Mutating a minibinder against the growth inhibitor PemK

Target, PemK from Burkholderiaceae: MDDGIPEAGEVWWVQLAPTMGAEQSGKRPFLVISPKAVNGVIHRVIGVTISRTNHEWQTEIPLSTLPEPCVAQADQIRSVDIEARNAEFRGHKVTEAELESVREAVRPLIGL

Starting 66-residue minibinder: SRRERYRRFINFLIERIKNPDIAEVLQEIVDNPRSDEELEEAIRAFVDAFGWLSEPLRELRDALEQ

Predicted complex (target, then binder):
């Protein structure tokens, strides 16, 4: 719960662009979709980026948990090293239904 | 051993995966586990989360349920 290991459904702010010095903030909201059991075993999590721009694509899943309207971008799946990217949890979780919708959208795209 | 079978199966999947981020996670599951239990737990969790849409992952899930 509060052991610092990301759980599926949590929104974490991660640095997706490299920053040398203090030139810019690169933190973006990132929805964790990999389960805690994976996240706690390896130093990476799997998730998707979150954007305020909704193109109404099938890969965009509306989310209700953040203060502004936004979508999870299932086609923007990423693995993220949670320590190297200064990942920060600010208390937001998506609903279980939203998490499942994102996972279902991701599954055909991973090429398995 | 069971661990060795799972490791070989994961290596087989890595060769077929088109998504580099997923392949990287699978590679770390193969390379970094400290124990057989840690390896199996990570594989089960991965398969439970992502595995229902492809035949090789369904086969692995079926084997895990045996």
């Amino acid at each position: 719960m509060d052991d610092g290991i990301p759980e599926a459904g949590e929104v974490w702010w991660v640095q997706l662009a490299p920053t040398m010095g203090a030139e810019q903030s690169g933190k973006r909201p990132f929805l964790v979709i990999s389960p805690k059991a994976v996240n706690g075993v390896i130093h990476r999590v799997i998730g998707v980026t979150i954007s305020r721009t909704n193109h109404e694509w099938q890969t965009e899943i509306p989310l209700s948990t953040l203060p502004e309207p936004c979508v999870a971008q299932a086609d923007q799946i990423r693995s993220v090293d949670i320590e190297a990217r200064n990942a920060e949890f600010r208390g937001h979780k998506v609903t279980e239904a939203e998490l499942e919708s994102v996972r279902e959208a991701v599954r055909p795209l991973i090429g398995l | 051993s069971r661990r060795e079978r799972y490791r070989r199966f994961i290596n087989f999947l890595i060769e077929r995966i088109k998504n580099p981020d997923i392949a990287e996670v699978l590679q770390e599951i193969v390379d970094n586990p400290r124990s057989d239990e840690e390896l199996e737990e990570a594989i089960r969790a991965f398969v439970d989360a992502f595995g229902w849409l492809s035949e090789p992952l369904r086969e692995l899930r079926d084997a895990l349920e045996q």

The target site combines a largely hydrophobic surface (Pro35, Val38, Val41, Ile42, Ile46, Ile77), a polar strand region (Arg44, Arg78, Ser79) and the end of the chain, from Arg103 to Leu112. The binder meets it mainly through helices 2 and 3 and nearby loops. All structures and binding outcomes here are computed predictions, not assay results. Each variant mutates the binder and is compared with the parent sequence, the best design up to that point.

1. With Phe50Asn, the predicted affinity for the target falls. Phe50, in helix 3, lies against target Ile33, Ser34 and Ile46, whereas the variant has no reliable bound structure. A small polar amide is probably a poor substitute for a ring on this nonpolar surface.

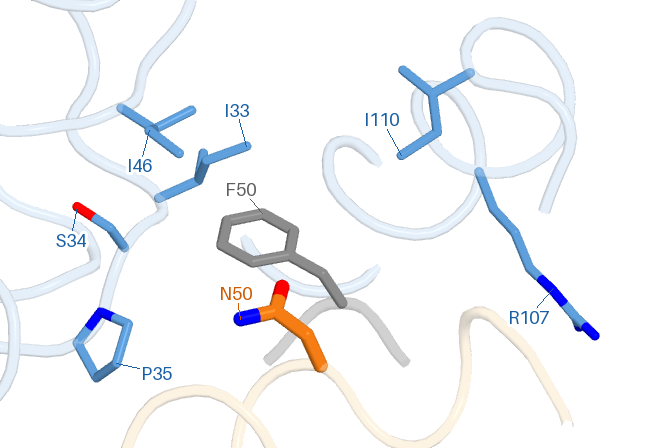
Phe50Asn near target Ile33, Ser34 and Ile46, with the old side chain gray, the new one orange and target residues blue. Throughout, dashed lines are the polar contacts of just the one model drawn; the discussion ignores those that don't recur across predictions.

2. The computed verdict on Glu41Phe/Ser54Phe is essentially unchanged binding. In the parent, Glu41 of helix 3 touches target Ala37, and Ser54 of helix 4 touches target Leu112. The variant's placement is uncertain, so what the rings do is unknown.

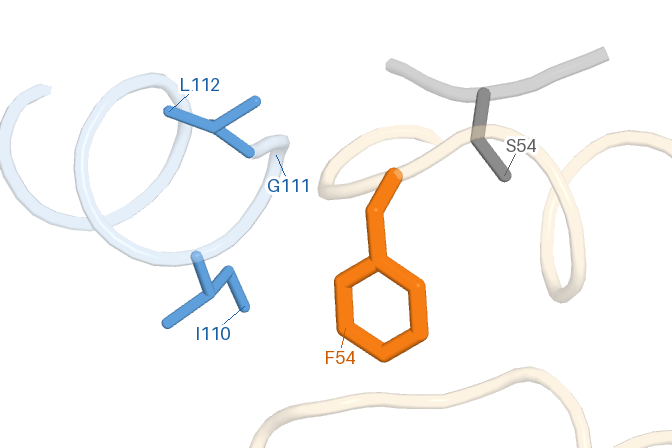
Ser54Phe beside target Ile110, Gly111 and Leu112.

3. Ala49Thr: a better binder, by prediction. This helix 3 position keeps its contact with target Pro35 and its backbone hydrogen bond to target Arg107, and now reaches target Arg103. The branched side chain may fill space that alanine leaves empty. Binder Ile29 also gains target Ile42, while binder Leu53 and Ser54 each give up a contact. Thr49 joins the parent sequence.

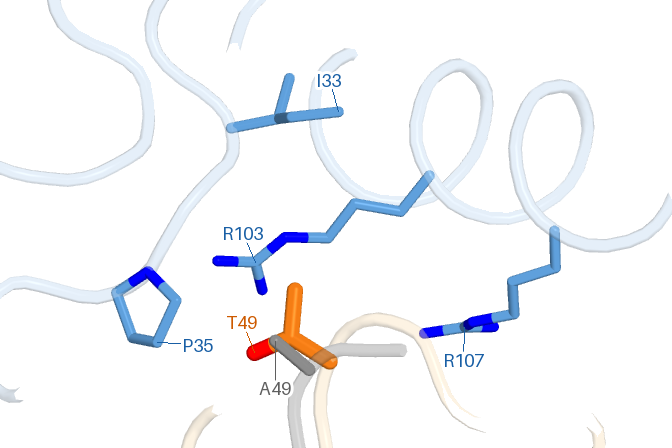
Ala49Thr with target Pro35, Arg103 and Arg107.

4. Ile17Arg/Arg34Glu has little consequence for modelled complex formation. Both loop positions let go: 17 of target Leu112, and 34 of target Val41, including a hydrogen bond to its backbone. Binder Phe46 and Ser54 pick up target Leu112 and binder Glu38 picks up target Val41, which may compensate. The parent stays.

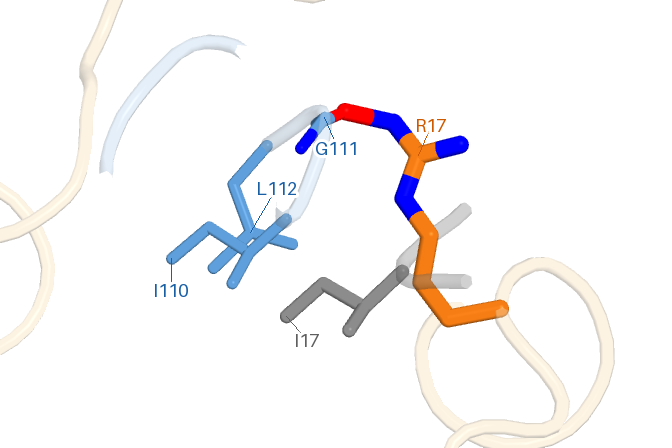
Ile17Arg near target Ile110 and Leu112.

5. Now, when it comes to Glu24Trp/Thr49Tyr, predicted binding gets much worse. In the parent, Glu24 of helix 2 forms a salt bridge with target Arg44, and Thr49 sits against target Pro35 and Arg103. No dependable complex emerges for the variant. Either large ring could crowd the interface.

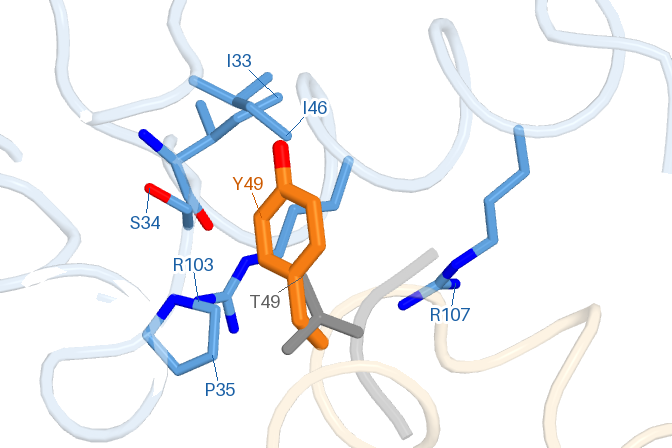
Thr49Tyr, laid onto the parent's pose, near target Pro35, Arg103 and Arg107.

6. With Glu38Leu/Ala42Glu in place, binding is expected to be far weaker than for the parent. In helix 3, Glu38 only grazes target Val41, while Ala42 rests on target Val38. The variant cannot be placed with confidence. A charge pressed against valine is a plausible cause, though the mutations are not separated.

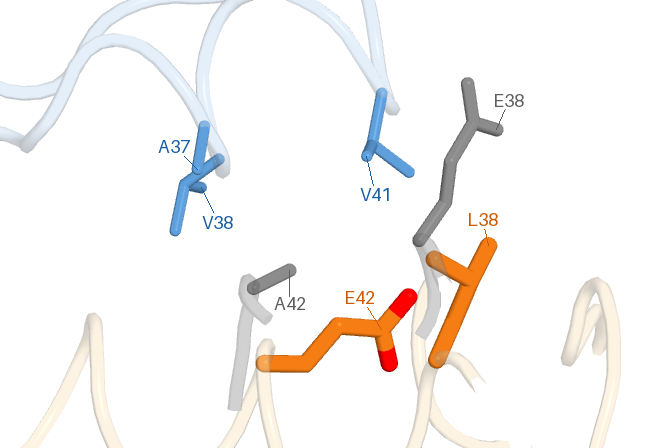
Glu38Leu/Ala42Glu facing target Ala37, Val38 and Val41.

7. With Glu38Arg, the computed affinity stays about where it was. Arginine brushes target Val41 as lightly as glutamate does, suggesting that charge matters little at this peripheral position. Binder Lys18 loses its backbone hydrogen bond to target Ile110 without evident cost.

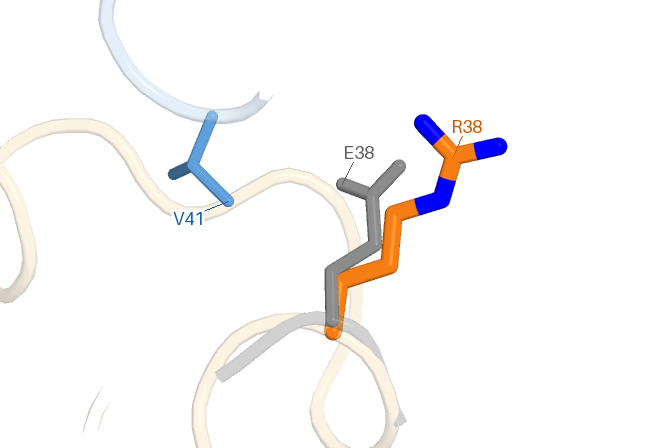
Glu38Arg beside target Val41.

8. The verdict on Asp21Ser/Arg34Ala is little change in predicted binding. Ser21, in helix 2, still touches target Arg78 and Ser79 but lacks aspartate's hydrogen bond to the Ser79 backbone. Ala34 releases target Val41, which binder Pro33 now meets. Neither position's hydrogen bond appears essential.

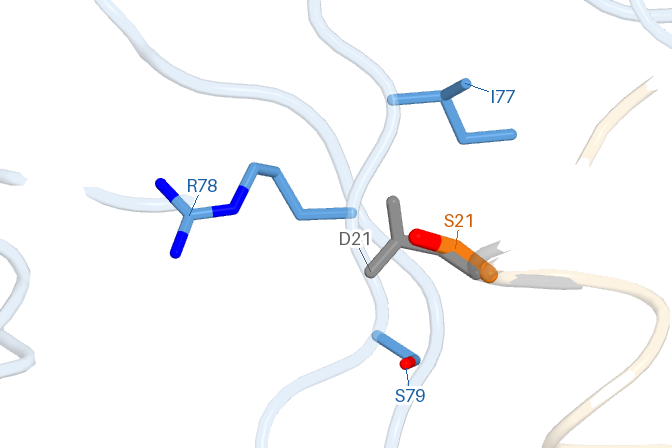
Asp21Ser with target Ile77, Arg78 and Ser79.

9. Ile22Leu/Val25Met: a worse binder in the model. In helix 2, Ile22 nestles against target Ile46, Ile77 and Ile110, and Val25 against target Ile42 and Ile46. The variant's binding mode is unresolved. Both replacements are hydrophobic, so shape probably matters here as well.

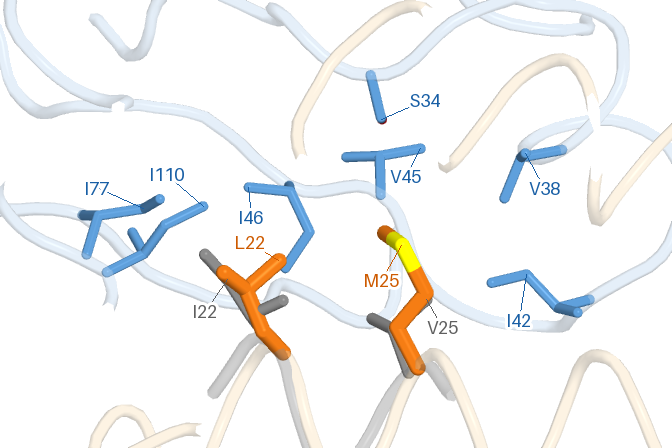
Ile22Leu/Val25Met among target Ile42, Ile46, Ile77 and Ile110.

10. Ile17Val/Trp52Glu brings a gain in predicted complex formation. Val17 retains target Leu112 and adds target Ile110. In the loop after helix 3, Trp52 has no lasting target contact, whereas Glu52 lies against target Arg107 and Pro108. An acid may suit the nearby arginine, although no salt bridge appears and either mutation could be responsible. Both are carried forward.

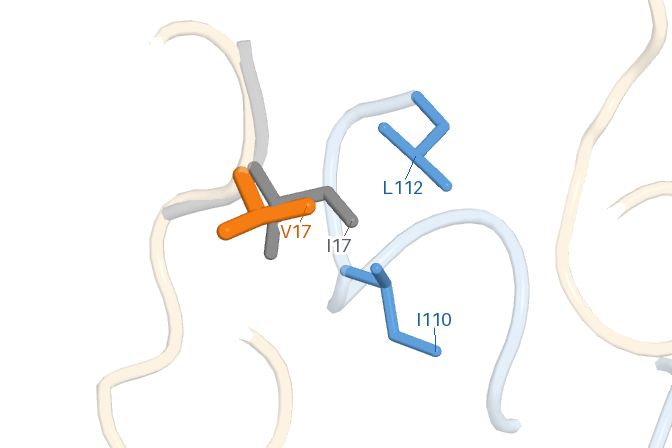
Ile17Val beside target Ile110 and Leu112.

11. As for Asp21Glu/Thr49Val, modelled binding stays about the same. Glu21 keeps the hydrogen bond to the backbone of target Ser79 but loses a second one to that residue. Val49 reproduces threonine's contacts, suggesting that the branched shape counts for more than the hydroxyl. The parent is retained.

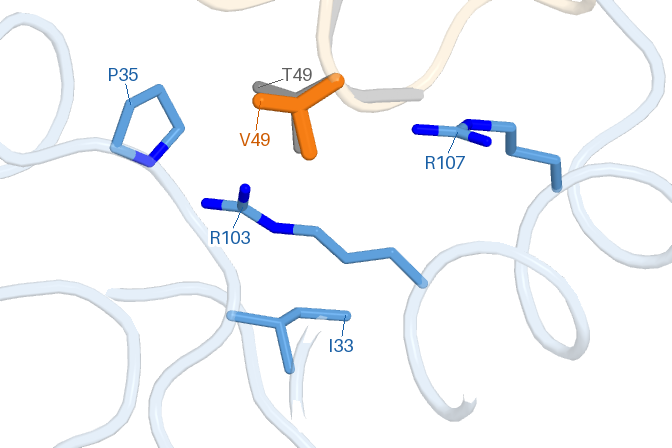
Thr49Val with target Pro35, Arg103 and Arg107.

12. With Ile29Trp/Ala42Asn in place, predicted binding is much weaker than for the parent. Ile29, in helix 2, leans on target Ile42, and Ala42 skims target Ala37, Val38 and Val41. The variant finds no convincing position, perhaps because one or both larger side chains lack room.

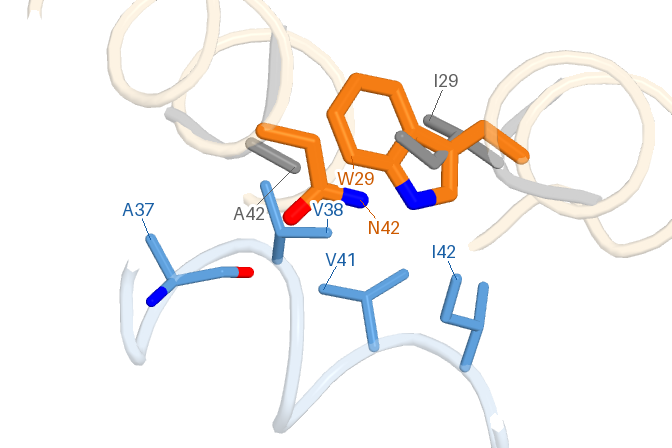
Ile29Trp/Ala42Asn, laid onto the parent's pose, near target Ala37, Val38, Val41 and Ile42.

13. With Glu38Ile/Phe46Met, the expected affinity falls. Ile38 meets target Val41 more fully, while position 46 in helix 3 trades target Leu112 for target Val38 and Ile46. Binder Ile22 loses target Ile77, but polar bonds form elsewhere. Losing the ring may hurt, though these mixed changes do not clearly explain the decline.

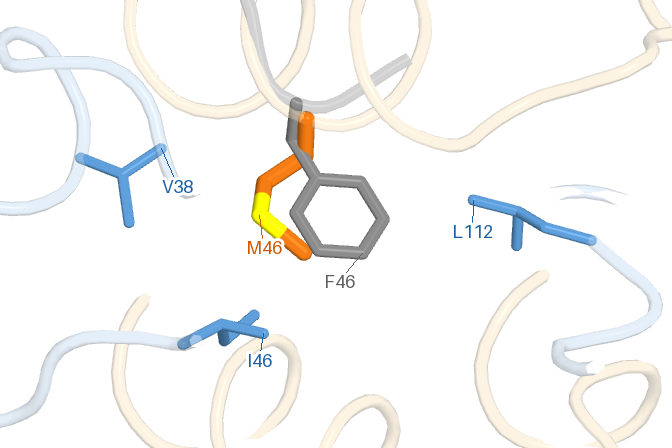
Phe46Met with target Val38, Ile46 and Leu112.

14. The computed verdict on Lys18Gln is no real change in binding. In the loop before helix 2, Lys18 forms a backbone-to-backbone hydrogen bond with target Ile110. Gln18 makes only glancing contact there, and binder Val17 loses its own contact with that residue. The mutation is not adopted from this variant.

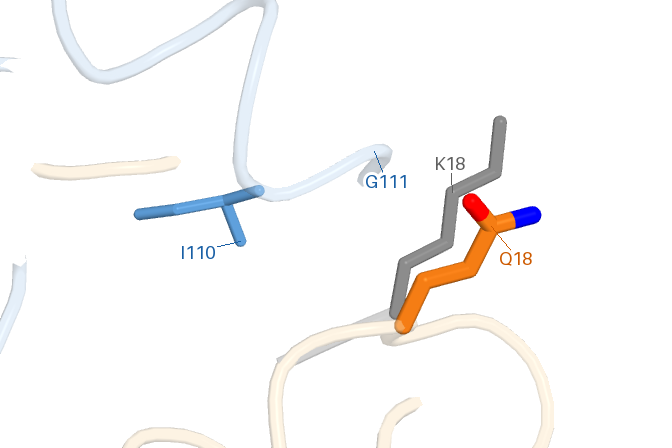
Lys18Gln near target Ile110 and Gly111.

15. Lys18Gln/Pro56Ile: a far better predicted binder. Pro56, in helix 4, makes no persistent target contact, but Ile56 presses against target Leu112. Gln18 keeps the backbone bond to target Ile110 and also rests against it. Binder Glu28 gains a salt bridge with target Arg44, binder Phe46 reaches target Val38, and binder Glu52 bonds backbone to backbone with target Leu112. Since Lys18Gln alone changes little, Ile56 probably drives the gain, alone or with Gln18, by covering the terminal leucine and perhaps steadying the helix. Both enter the parent sequence.

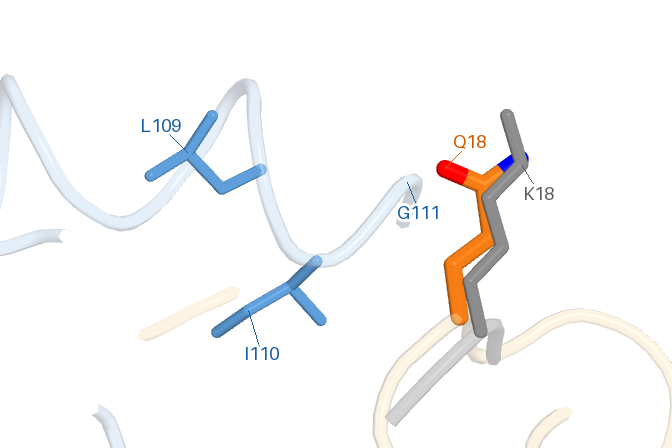
Lys18Gln with target Leu109, Ile110 and Gly111.

16. The modelled consequence of Glu24Ser/Asn32Ala for complex formation is a gain. Ser24 only brushes target Arg44, giving up glutamate's salt bridge to it and a hydrogen bond to target Ser79. In the loop after helix 2, Asn32 grazes target Val41, and Ala32 grazes target Ile42 as well. These contacts do not account for the improvement. Both mutations are kept.

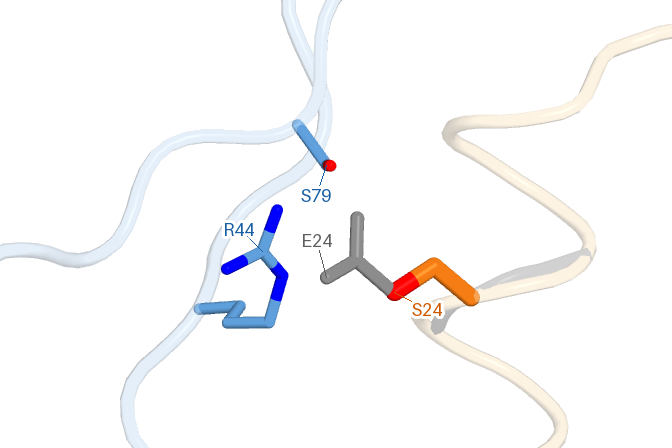
Glu24Ser beside target Arg44 and Ser79.

17. Turning to Ile29Phe/Phe46Val, predicted binding gets much worse. In the parent, Ile29 covers target Ile42, and Phe46 spans target Val38 and Leu112. The variant yields no trustworthy complex. Crowding at 29 or a gap at 46 would each fit the earlier variants at these positions.

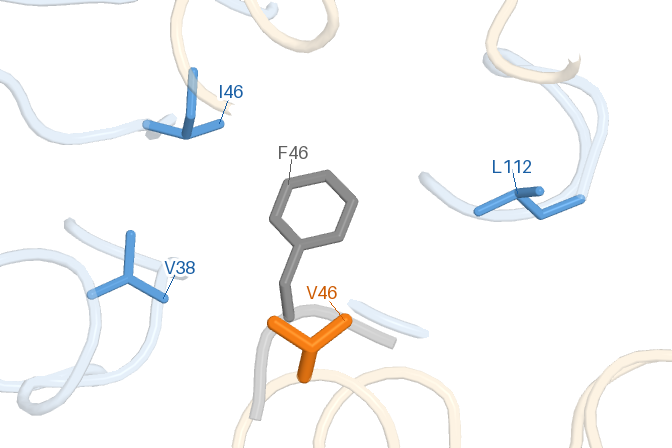
Phe46Val near target Val38, Ile46 and Leu112.

18. With Asp21Glu/Val25Ala in place, binding is computed to be far weaker than for the parent. Glu21 preserves aspartate's contacts with target Arg78 and Ser79, while Ala25 keeps target Ile46 but no longer reaches target Ile42. As Asp21Glu is tolerated in variant 11, lost hydrophobic packing at 25 is the likelier cause.

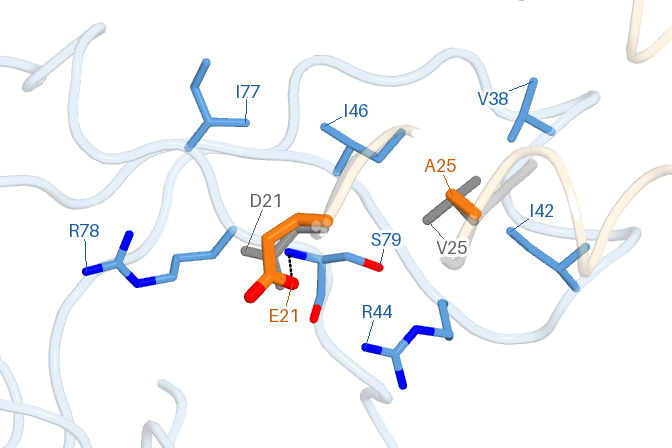
Asp21Glu/Val25Ala with target Ile42, Ile46, Arg78 and Ser79.

The best design is variant 16, which carries Ile17Val/Lys18Gln/Glu24Ser/Asn32Ala/Ala49Thr/Trp52Glu/Pro56Ile. It has a confidently modelled interface and is predicted to bind far better than the starting design.

Final sequence: SRRERYRRFINFLIERVQNPDIASVLQEIVDAPRSDEELEEAIRAFVDTFGELSEILRELRDALEQ

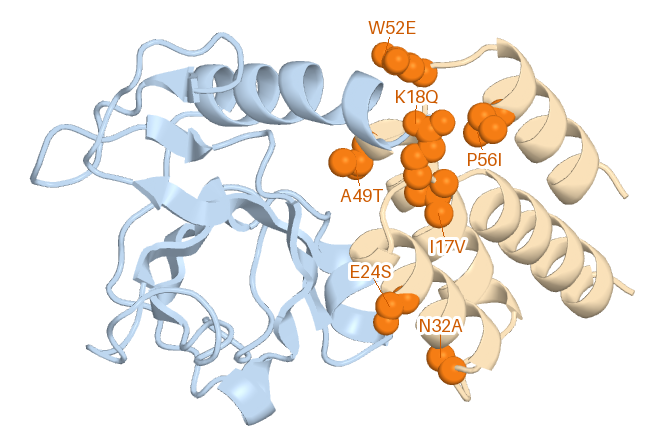
The whole final complex, with the target pale blue, the binder pale orange and side chains that differ from the start as orange spheres.

The predictions favor a closely fitted hydrophobic center: binder Ile22, Val25 and Ile29 over target Ile42, Ile46, Ile77 and Ile110, with binder Phe46 on target Val38 and Leu112, and binder Phe50 on target Ile33 and Ile46. They also favor surrounding target Leu112 with aliphatic side chains, notably at binder position 56, while binder residues 18, 52 and 53 hydrogen-bond to the target's terminal backbone. Binder position 49 suits a small branched residue, threonine or valine, and position 42 appears best left as alanine.

At the polar edge, the best design pairs binder Glu28 with target Arg44 and binder Asp21 with target Ser79. The predictions tolerate the substitutions tried at binder positions 21 and 34 when the center is intact, as well as charge reversal at 38 and loss of the salt bridge at 24. They disfavor asparagine at 50 and, on the less certain evidence of paired mutations, aromatic rings at 29 or 49, larger polar residues at 42, and shrinking or reshaping the side chains at 22, 25 and 46.